A surface crowded with arginines and lysines poses a particular chemical problem. Their charged tips need polar partners once water is displaced, while their long hydrocarbon stems, and the tyrosines and methionine among them here, offer places for nonpolar packing. The target was a YlxR domain-containing protein from Eubacteriales, and the binder was an antibody Fv.

Target sequence: MAEKRVPLRMCCVCRRYFPKNELFRVVKTPDGKIFLDDERGKTNGRGAYICKSEQCVAKCAKYKILNRQLGETDEEVYAELKDKI

Starting design: VH: EVQLVESGGGLVQPGGSLRLSCAASGFSISGYVIHWVRQAPGKGLEWVASILHEYDLISYADSVKGRFTISADTSKNTAYLQMNSLRAEDTAVYYCARATFFFSPGDDSQYEVIKYWGQGTLVTVSS VL: DIQMTQSPSSLSASVGDRVTITCRASQSISSLLAWYQQKPGKAPKLLIYSASTLQSGVPSRFSGSRSGTDFTLTISSLQPEDFATYYCQQYLTTPYTFGQGTKVEIK

Co-folded model of the target and the binder:
């Protein structure tokens, strides 16, 4: 019996489910700011999750998936995801 | 109103080919996961293939991999299942189905669940 | 692959009975399980998703629950229109898999 209790979330790129700690979280706060959340992933707001993989991060940037998920998202956010793989 | 209408089923000999169509209305097919799910006569449901055209995501069941090809034509708002090298065990009603999102704002959970189904098209593979 | 084992394969019950159908996943799928109803000659209809969330328009006599890898669909007071076959389906990962179905017959 595994004791793992990390909640699963869907990657908005590949549409598969992973433990939260295997995903980046990008958050839109109630005041409308959109940025890559910290490792805890608990910043108040609406989250979108992306696999920590080159394939998903590349597709995310190629198709501007965060713009669809959260709204207009600065290119710096996409670049930061790429840097942190 | 979301609708899916399958067509292209029929009788085909083993080793033959057939192309199924799934005409969608009420939504743009490119932005949603479309599944093919089949049901052999008197049997249960079996997932066959999925496509999310917008992100070029495609998956197949092992039983059809290499023989079936799922695709979409966004200009016709239609998904396709090209079935080659057909076998008797491919005999089934083939459903086209669309997933939809359910979102839980309390914990950021998203669920992508099949909700909309066509009425199916029968494929019979027999000598 | 994740196997979904459904029981019973069939049952027969009277109008008003409480009916319980069980589905076991071969490994953890969290709550990523849906229940479908299928009547003869018709496409399946979504009843429940996320193990226990009732789809809009589905009568409240239907409910779902989870205990570990065991999932239960309950019909609290069986009605004549509930004659159908019921399927569970996991949607955690491909290949997406269905239980083999439970045929409910009304006496």

All structures and binding outcomes below were computed, and none was measured. Binder residues are marked HC (heavy chain) or LC (light chain), and unmarked residues belong to the target. Numbering runs sequentially along each chain rather than following an antibody scheme. Each step started from the best design so far and was compared with it.

## Step 1: Two light-chain leucines

LC L32M and LC L92F replaced leucines that both rested on Tyr17. The predicted change in binding was a large decrease. No reliable pose emerged, so it was unclear whether the flexible methionine, the bulkier ring or both fitted poorly against the tyrosine.

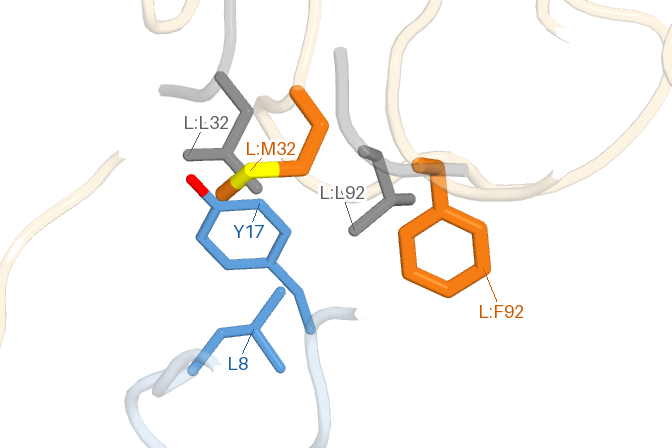
LC L92F and LC L32M beside Leu8 and Tyr17, with old side chains gray, new ones orange and target residues blue. Throughout, dashed lines are the polar contacts of just the one model drawn; only those that persist from model to model count as bonds in the text.

## Step 2: Polar residues in CDR-H3

The changes were HC D107E, Q110T and E112L. HC Asp107 had made a backbone hydrogen bond to Arg9. HC Gln110 had packed on Met10 and hydrogen-bonded to Tyr17 and Gln69, and HC Glu112 had formed a salt bridge with Arg15 and a backbone bond to Tyr17.

Together they left a much weaker predicted binder, with no dependable pose. Leucine cannot pair with arginine's charge, one plausible cost among several.

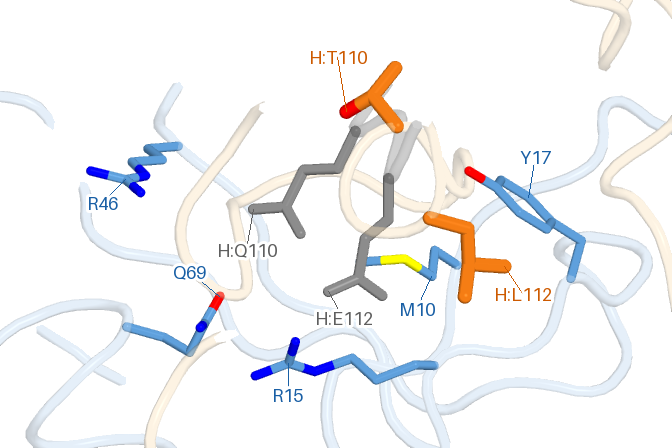
HC Q110T and E112L, overlaid on the earlier pose, with Met10, Arg15, Tyr17 and Gln69.

## Step 3: Positions 57, 103 and 108

HC L57G, F103L and D108H altered residues that lay against Cys14, Arg46 and Tyr49, respectively. HC Asp108 had also paired with Arg25 and hydrogen-bonded to Tyr49 and the Gly47 backbone.

The computed verdict was strongly unfavorable, and the complex could not be placed with confidence. Histidine probably could not sustain the carboxylate's network, although packing surface was removed too.

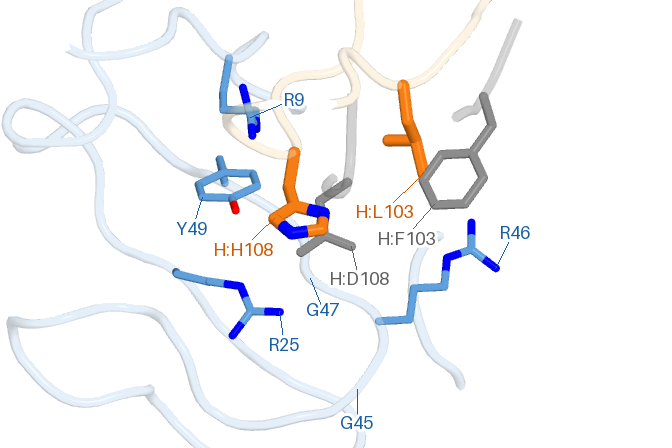
HC D108H and F103L, overlaid on the earlier pose, with Arg25, Arg46, Gly47 and Tyr49.

## Step 4: Near Lys59 and Tyr17

This step combined HC D56Y, HC Y111M and LC L92I. HC Asp56 had made a backbone hydrogen bond to Lys59, HC Tyr111 had grazed Tyr17, and LC Leu92 had packed against that ring.

Binding was expected to get weaker. With no trustworthy pose, neither the lost charge nor the altered shapes could be singled out.

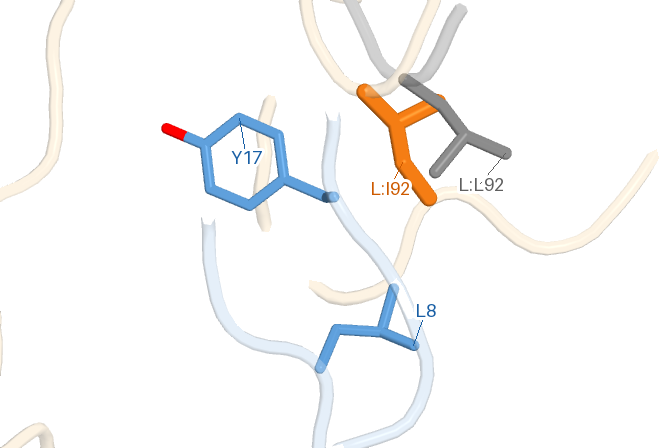
LC L92I with Leu8 and Tyr17.

## Step 5: Nonpolar contacts and charge

HC L57E, F101R and Y111L replaced a leucine on Cys14, a phenylalanine on Met10 and Arg15, and the tyrosine brushing Tyr17. Predicted binding decreased, and the pose was uncertain. An arginine beside Arg15 may have been repelled, and glutamate may have suited the cysteine contact poorly.

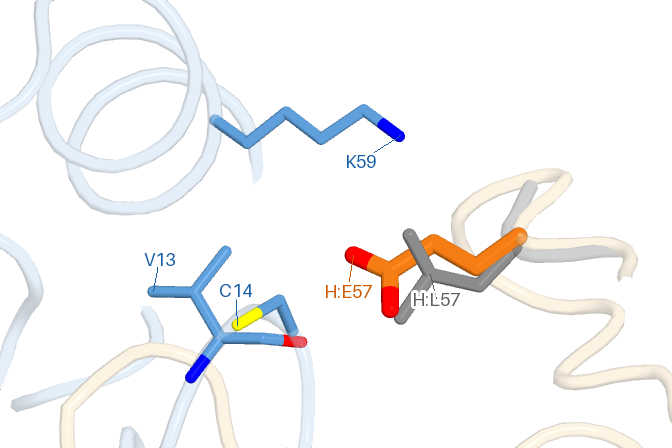
HC L57E, overlaid on the earlier pose, with Val13, Cys14 and Lys59.

## Step 6: Aromatic substitutions

HC E54W, HC D56Y and LC L92W put rings in place of the residues that met Arg68, Lys59 and Tyr17, the first through a salt bridge. This left a far weaker binder in the prediction, without a settled pose. Adding bulk while removing negative charge probably suited this basic surface badly.

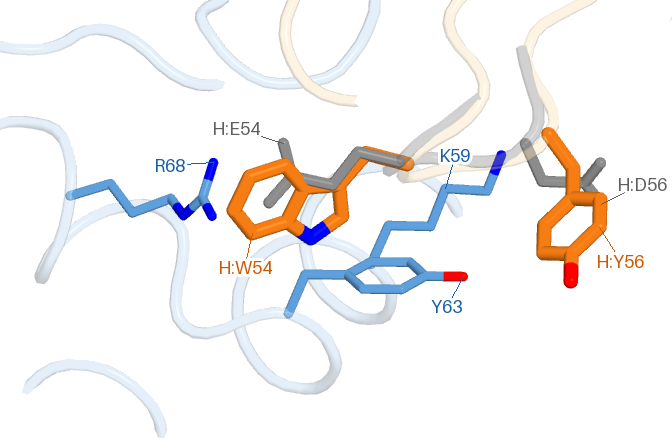
HC E54W and D56Y, overlaid on the earlier pose, with Lys59, Tyr63 and Arg68.

## Step 7: Positions 31 and 56

HC G31S added a side chain where there had been no steady contact, and HC D56E lengthened the acid whose backbone bond engaged Lys59. The pair was computed to be favorable and was carried forward.

HC Glu56 kept that bond and gained one to Tyr63, while HC Ser31 just reached Arg68. Glutamate's extra methylene likely supplied useful reach, though neither change was tried alone.

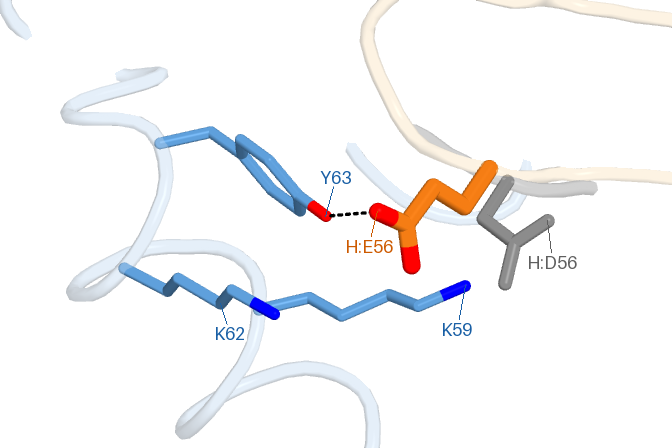
HC D56E with Lys59, Lys62 and Tyr63.

## Step 8: Near Cys14 and Arg9

HC L57F enlarged the residue on Cys14. HC D107Y replaced an aspartate that now had packing, a salt bridge and a backbone bond with Arg9. The predicted effect was much weaker binding. No convincing pose remained, leaving crowding and charge loss as possible causes.

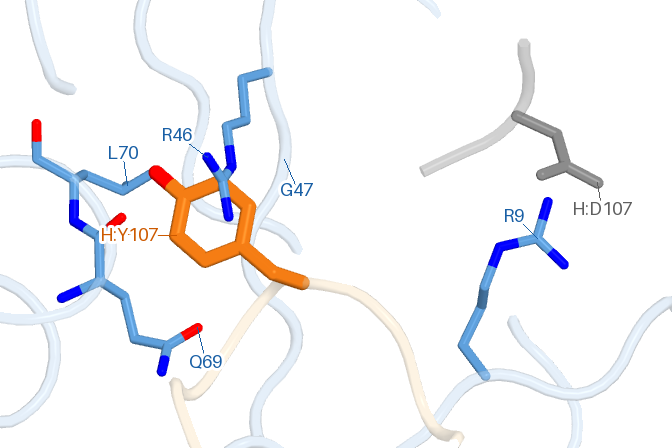
HC D107Y, overlaid on the earlier pose, with Arg9, Arg46 and Gly47.

## Step 9: Around Arg15 and Arg68

The changes were HC S31W, L52Y and E54Q. The serine had skimmed Arg68, the leucine had packed on Arg15, and the glutamate had paired with Arg68. Modelled binding fell sharply, with no reliable pose. Glutamine has glutamate's shape without its charge, but the larger rings could also have been responsible.

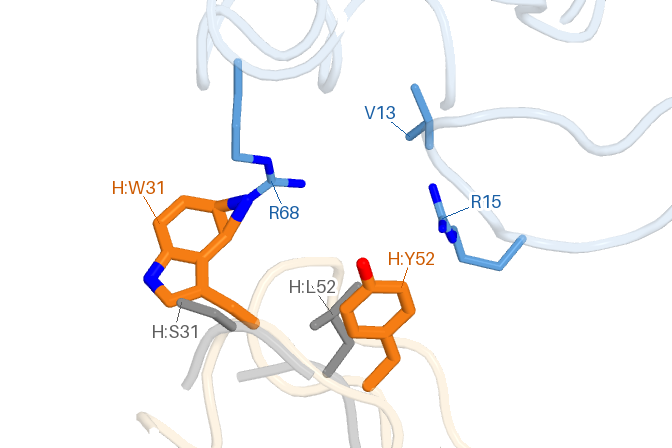
HC L52Y and S31W with Val13, Arg15 and Arg68.

## Step 10: Two CDR-H2 positions

HC L52W replaced the leucine on Arg15, and HC E56L replaced the glutamate bonded to Lys59 and Tyr63. They left a much weaker predicted binder whose placement was unresolved. Leucine's side chain cannot hydrogen-bond to Tyr63, and tryptophan may have been too large beside Arg15.

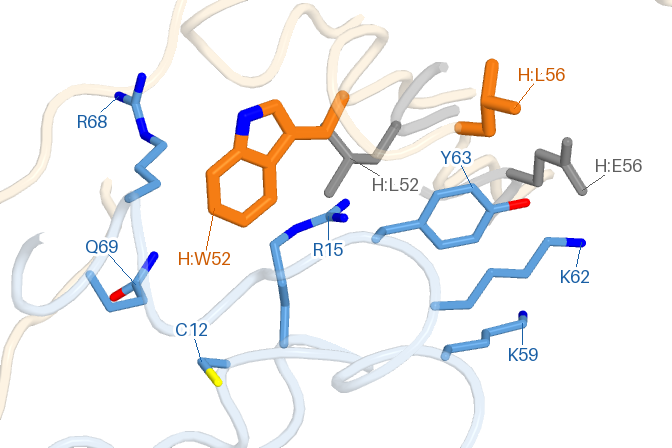
HC L52W and E56L with Arg15, Lys59 and Tyr63.

## Step 11: Three conservative changes

HC E54D shortened the acid paired with Arg68, while HC F103Y and Y111F swapped rings that at this stage only brushed Arg46 and Tyr17. The computed call was favorable, and all three were kept.

HC Asp54 preserved the salt bridge, HC Tyr103 packed on Arg46, and HC Phe111 stayed marginal. HC Tyr55 gained packing on Arg68, and HC Asp108 and HC Ser109 gained contacts with Arg9, though HC Gln110 lost its backbone bond to Tyr17. The loops may have seated better overall.

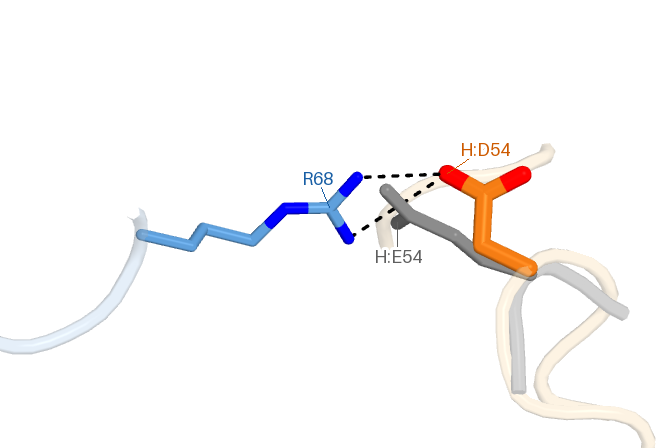
HC E54D with Arg68.

## Step 12: Positions 55 and 107

HC Y55I replaced a ring that packed on Arg15, Tyr63, Ile65 and Arg68. HC D107E lengthened the residue with a backbone bond to Arg9. Binding was expected to weaken.

HC Glu107 kept its bond, but HC Ile55 no longer packed on either arginine. HC Leu57 gained Arg15 and HC Phe101 lost Met10. Isoleucine perhaps filled the space less well than tyrosine.

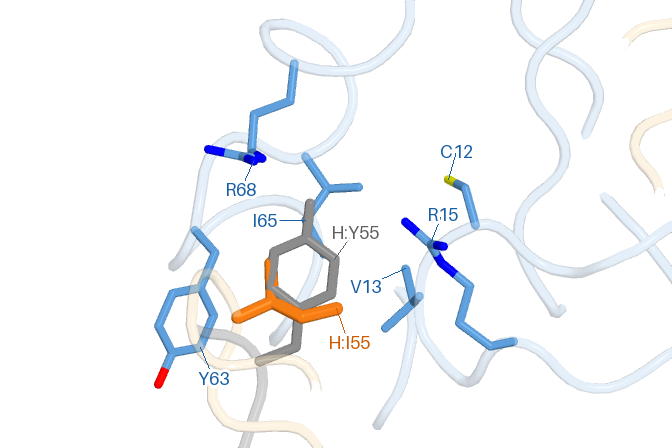
HC Y55I with Arg15, Tyr63, Ile65 and Arg68.

## Step 13: Positions 31, 55 and 107

HC S31L, Y55F and D107S altered the light touch on Arg68, the same broadly packed ring, and the acid at Arg9. The predicted change was a large decrease in binding.

HC Leu31 stayed peripheral and HC Ser107 kept the backbone bond, but HC Phe55 lost its packing on Tyr63 and HC Ser109 its packing on Arg9. The missing hydroxyl or charge may have mattered, though such small contact shifts hardly explained the size of the drop.

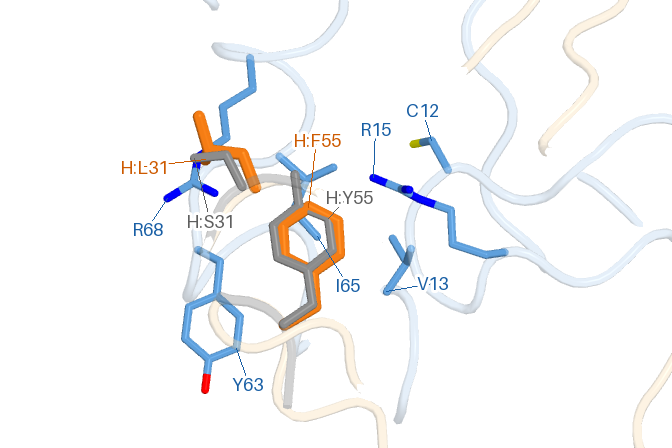
HC Y55F and S31L with Arg15, Tyr63, Ile65 and Arg68.

## Step 14: Neighbors in CDR-H3

HC F111T replaced the ring grazing Tyr17, and HC E112L replaced the glutamate that lay on Met10 and paired with Arg15. The resulting binder was predicted to be far weaker and had no dependable pose. As in step 2, losing the partner for Arg15 was a likely contributor.

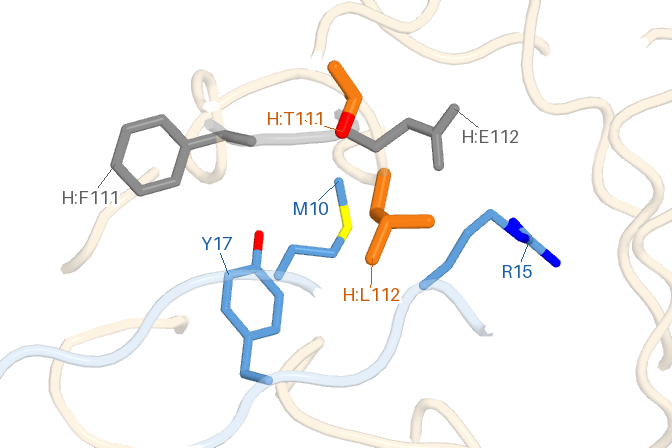
HC E112L and F111T with Met10, Arg15 and Tyr17.

## Step 15: An acid and a ring

HC Y103D put an acid where a ring had packed on Arg46, and HC E112F put a ring where an acid had paired with Arg15. The computed assessment was strongly unfavorable, with the pose uncertain. Net charge was unchanged, suggesting that the placement of acids and rings mattered.

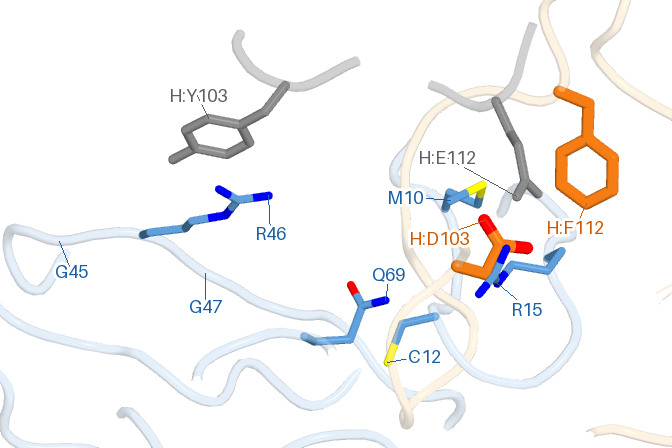
HC E112F and Y103D, overlaid on the earlier pose, with Met10, Arg15 and Arg46.

## Step 16: Two CDR-H3 phenylalanines

HC F101L and F111I replaced rings that packed on Met10 and brushed Tyr17, respectively. The expected effect was much stronger binding, and both were carried forward.

HC Leu101 only grazed Met10 and Arg15, and HC Ile111 only grazed Tyr17, so direct contacts did not explain the gain. The smaller side chains may have helped the loop settle.

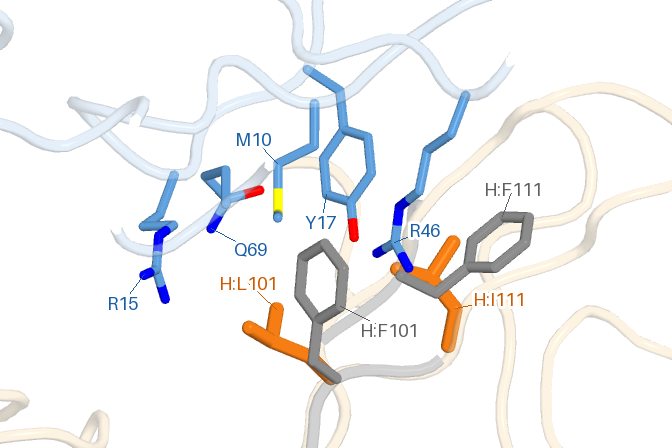
HC F101L and F111I with Met10, Arg15 and Tyr17.

## Step 17: Acids to amides

HC D54N and E112Q neutralized the residues paired with Arg68 and Arg15 while nearly preserving their shapes. Predicted binding decreased greatly.

HC Asn54 left Arg68 and only skimmed Tyr63. HC Gln112 still packed on Met10 and Arg15, but had a hydrogen bond in place of the salt bridge and lost its backbone bond to Tyr17. A new HC Gln110 bond to Gln69 evidently did not compensate. This suggested that charge itself mattered at one or both positions.

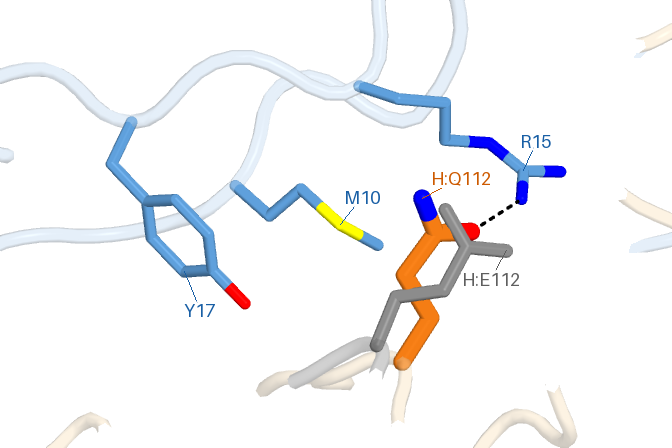
HC E112Q with Met10, Arg15 and Tyr17.

## Step 18: Changes in both chains

HC Y55F, HC D108T and LC S30T altered the ring on Tyr63 and Ile65, the aspartate linking Arg9, Arg25, Gly47 and Tyr49, and the serine on Leu8. They left a far weaker modelled binder.

LC Thr30 kept its contact, while HC Phe55 traded Tyr63 for Arg68. HC Thr108 merely brushed Gly45 to Gly47, and neighboring CDR-H3 contacts shifted or vanished. Loss of the aspartate's network was the likeliest cause, although it was not isolated.

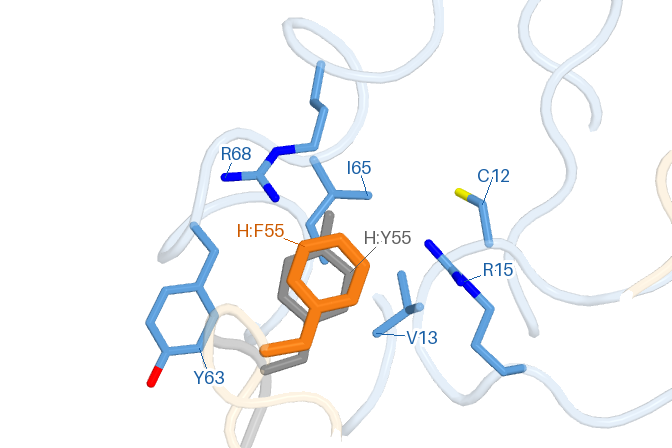
HC Y55F with Arg15, Tyr63, Ile65 and Arg68.

## What the predictions favored

The best design came from step 16. It carried HC G31S, E54D, D56E, F101L, F103Y and Y111I, had a confidently modelled interface, and was predicted to bind far better than the start.

Final design: VH: EVQLVESGGGLVQPGGSLRLSCAASGFSISSYVIHWVRQAPGKGLEWVASILHDYELISYADSVKGRFTISADTSKNTAYLQMNSLRAEDTAVYYCARATLFYSPGDDSQIEVIKYWGQGTLVTVSS VL: DIQMTQSPSSLSASVGDRVTITCRASQSISSLLAWYQQKPGKAPKLLIYSASTLQSGVPSRFSGSRSGTDFTLTISSLQPEDFATYYCQQYLTTPYTFGQGTKVEIK

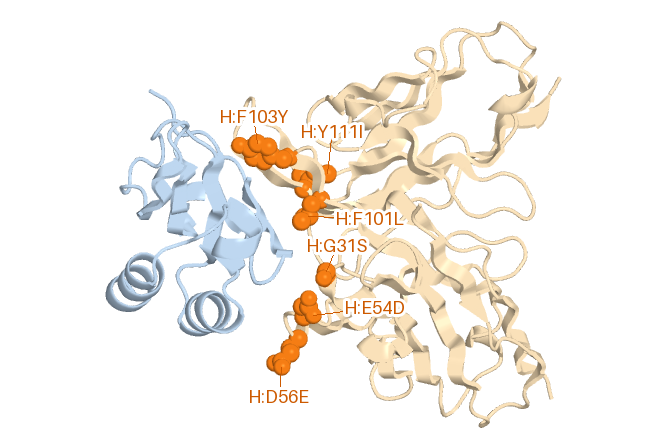
The final complex, with the target pale blue, the binder pale orange and side chains that differ from the start as orange spheres.

Since changes always came in groups, the preferences at single positions remained inferences. The predictions favored carboxylates at HC 54, 108 and 112, facing Arg68, Arg25 and Arg15, with HC Glu56 reaching Tyr63 and HC Asp107 beside Arg9. They favored tyrosines at HC 55, against Tyr63 and Ile65, and at HC 103, against Arg46. Leucines suited HC 52 on Arg15, HC 57 on Cys14, and LC 32 and 92 on Tyr17, while medium-sized aliphatic residues served at HC 101 and 111.

The changes to avoid, by these predictions, were neutralizing the acids, replacing HC Tyr55, putting large rings in place of the contact leucines, and adding positive charge near Arg15.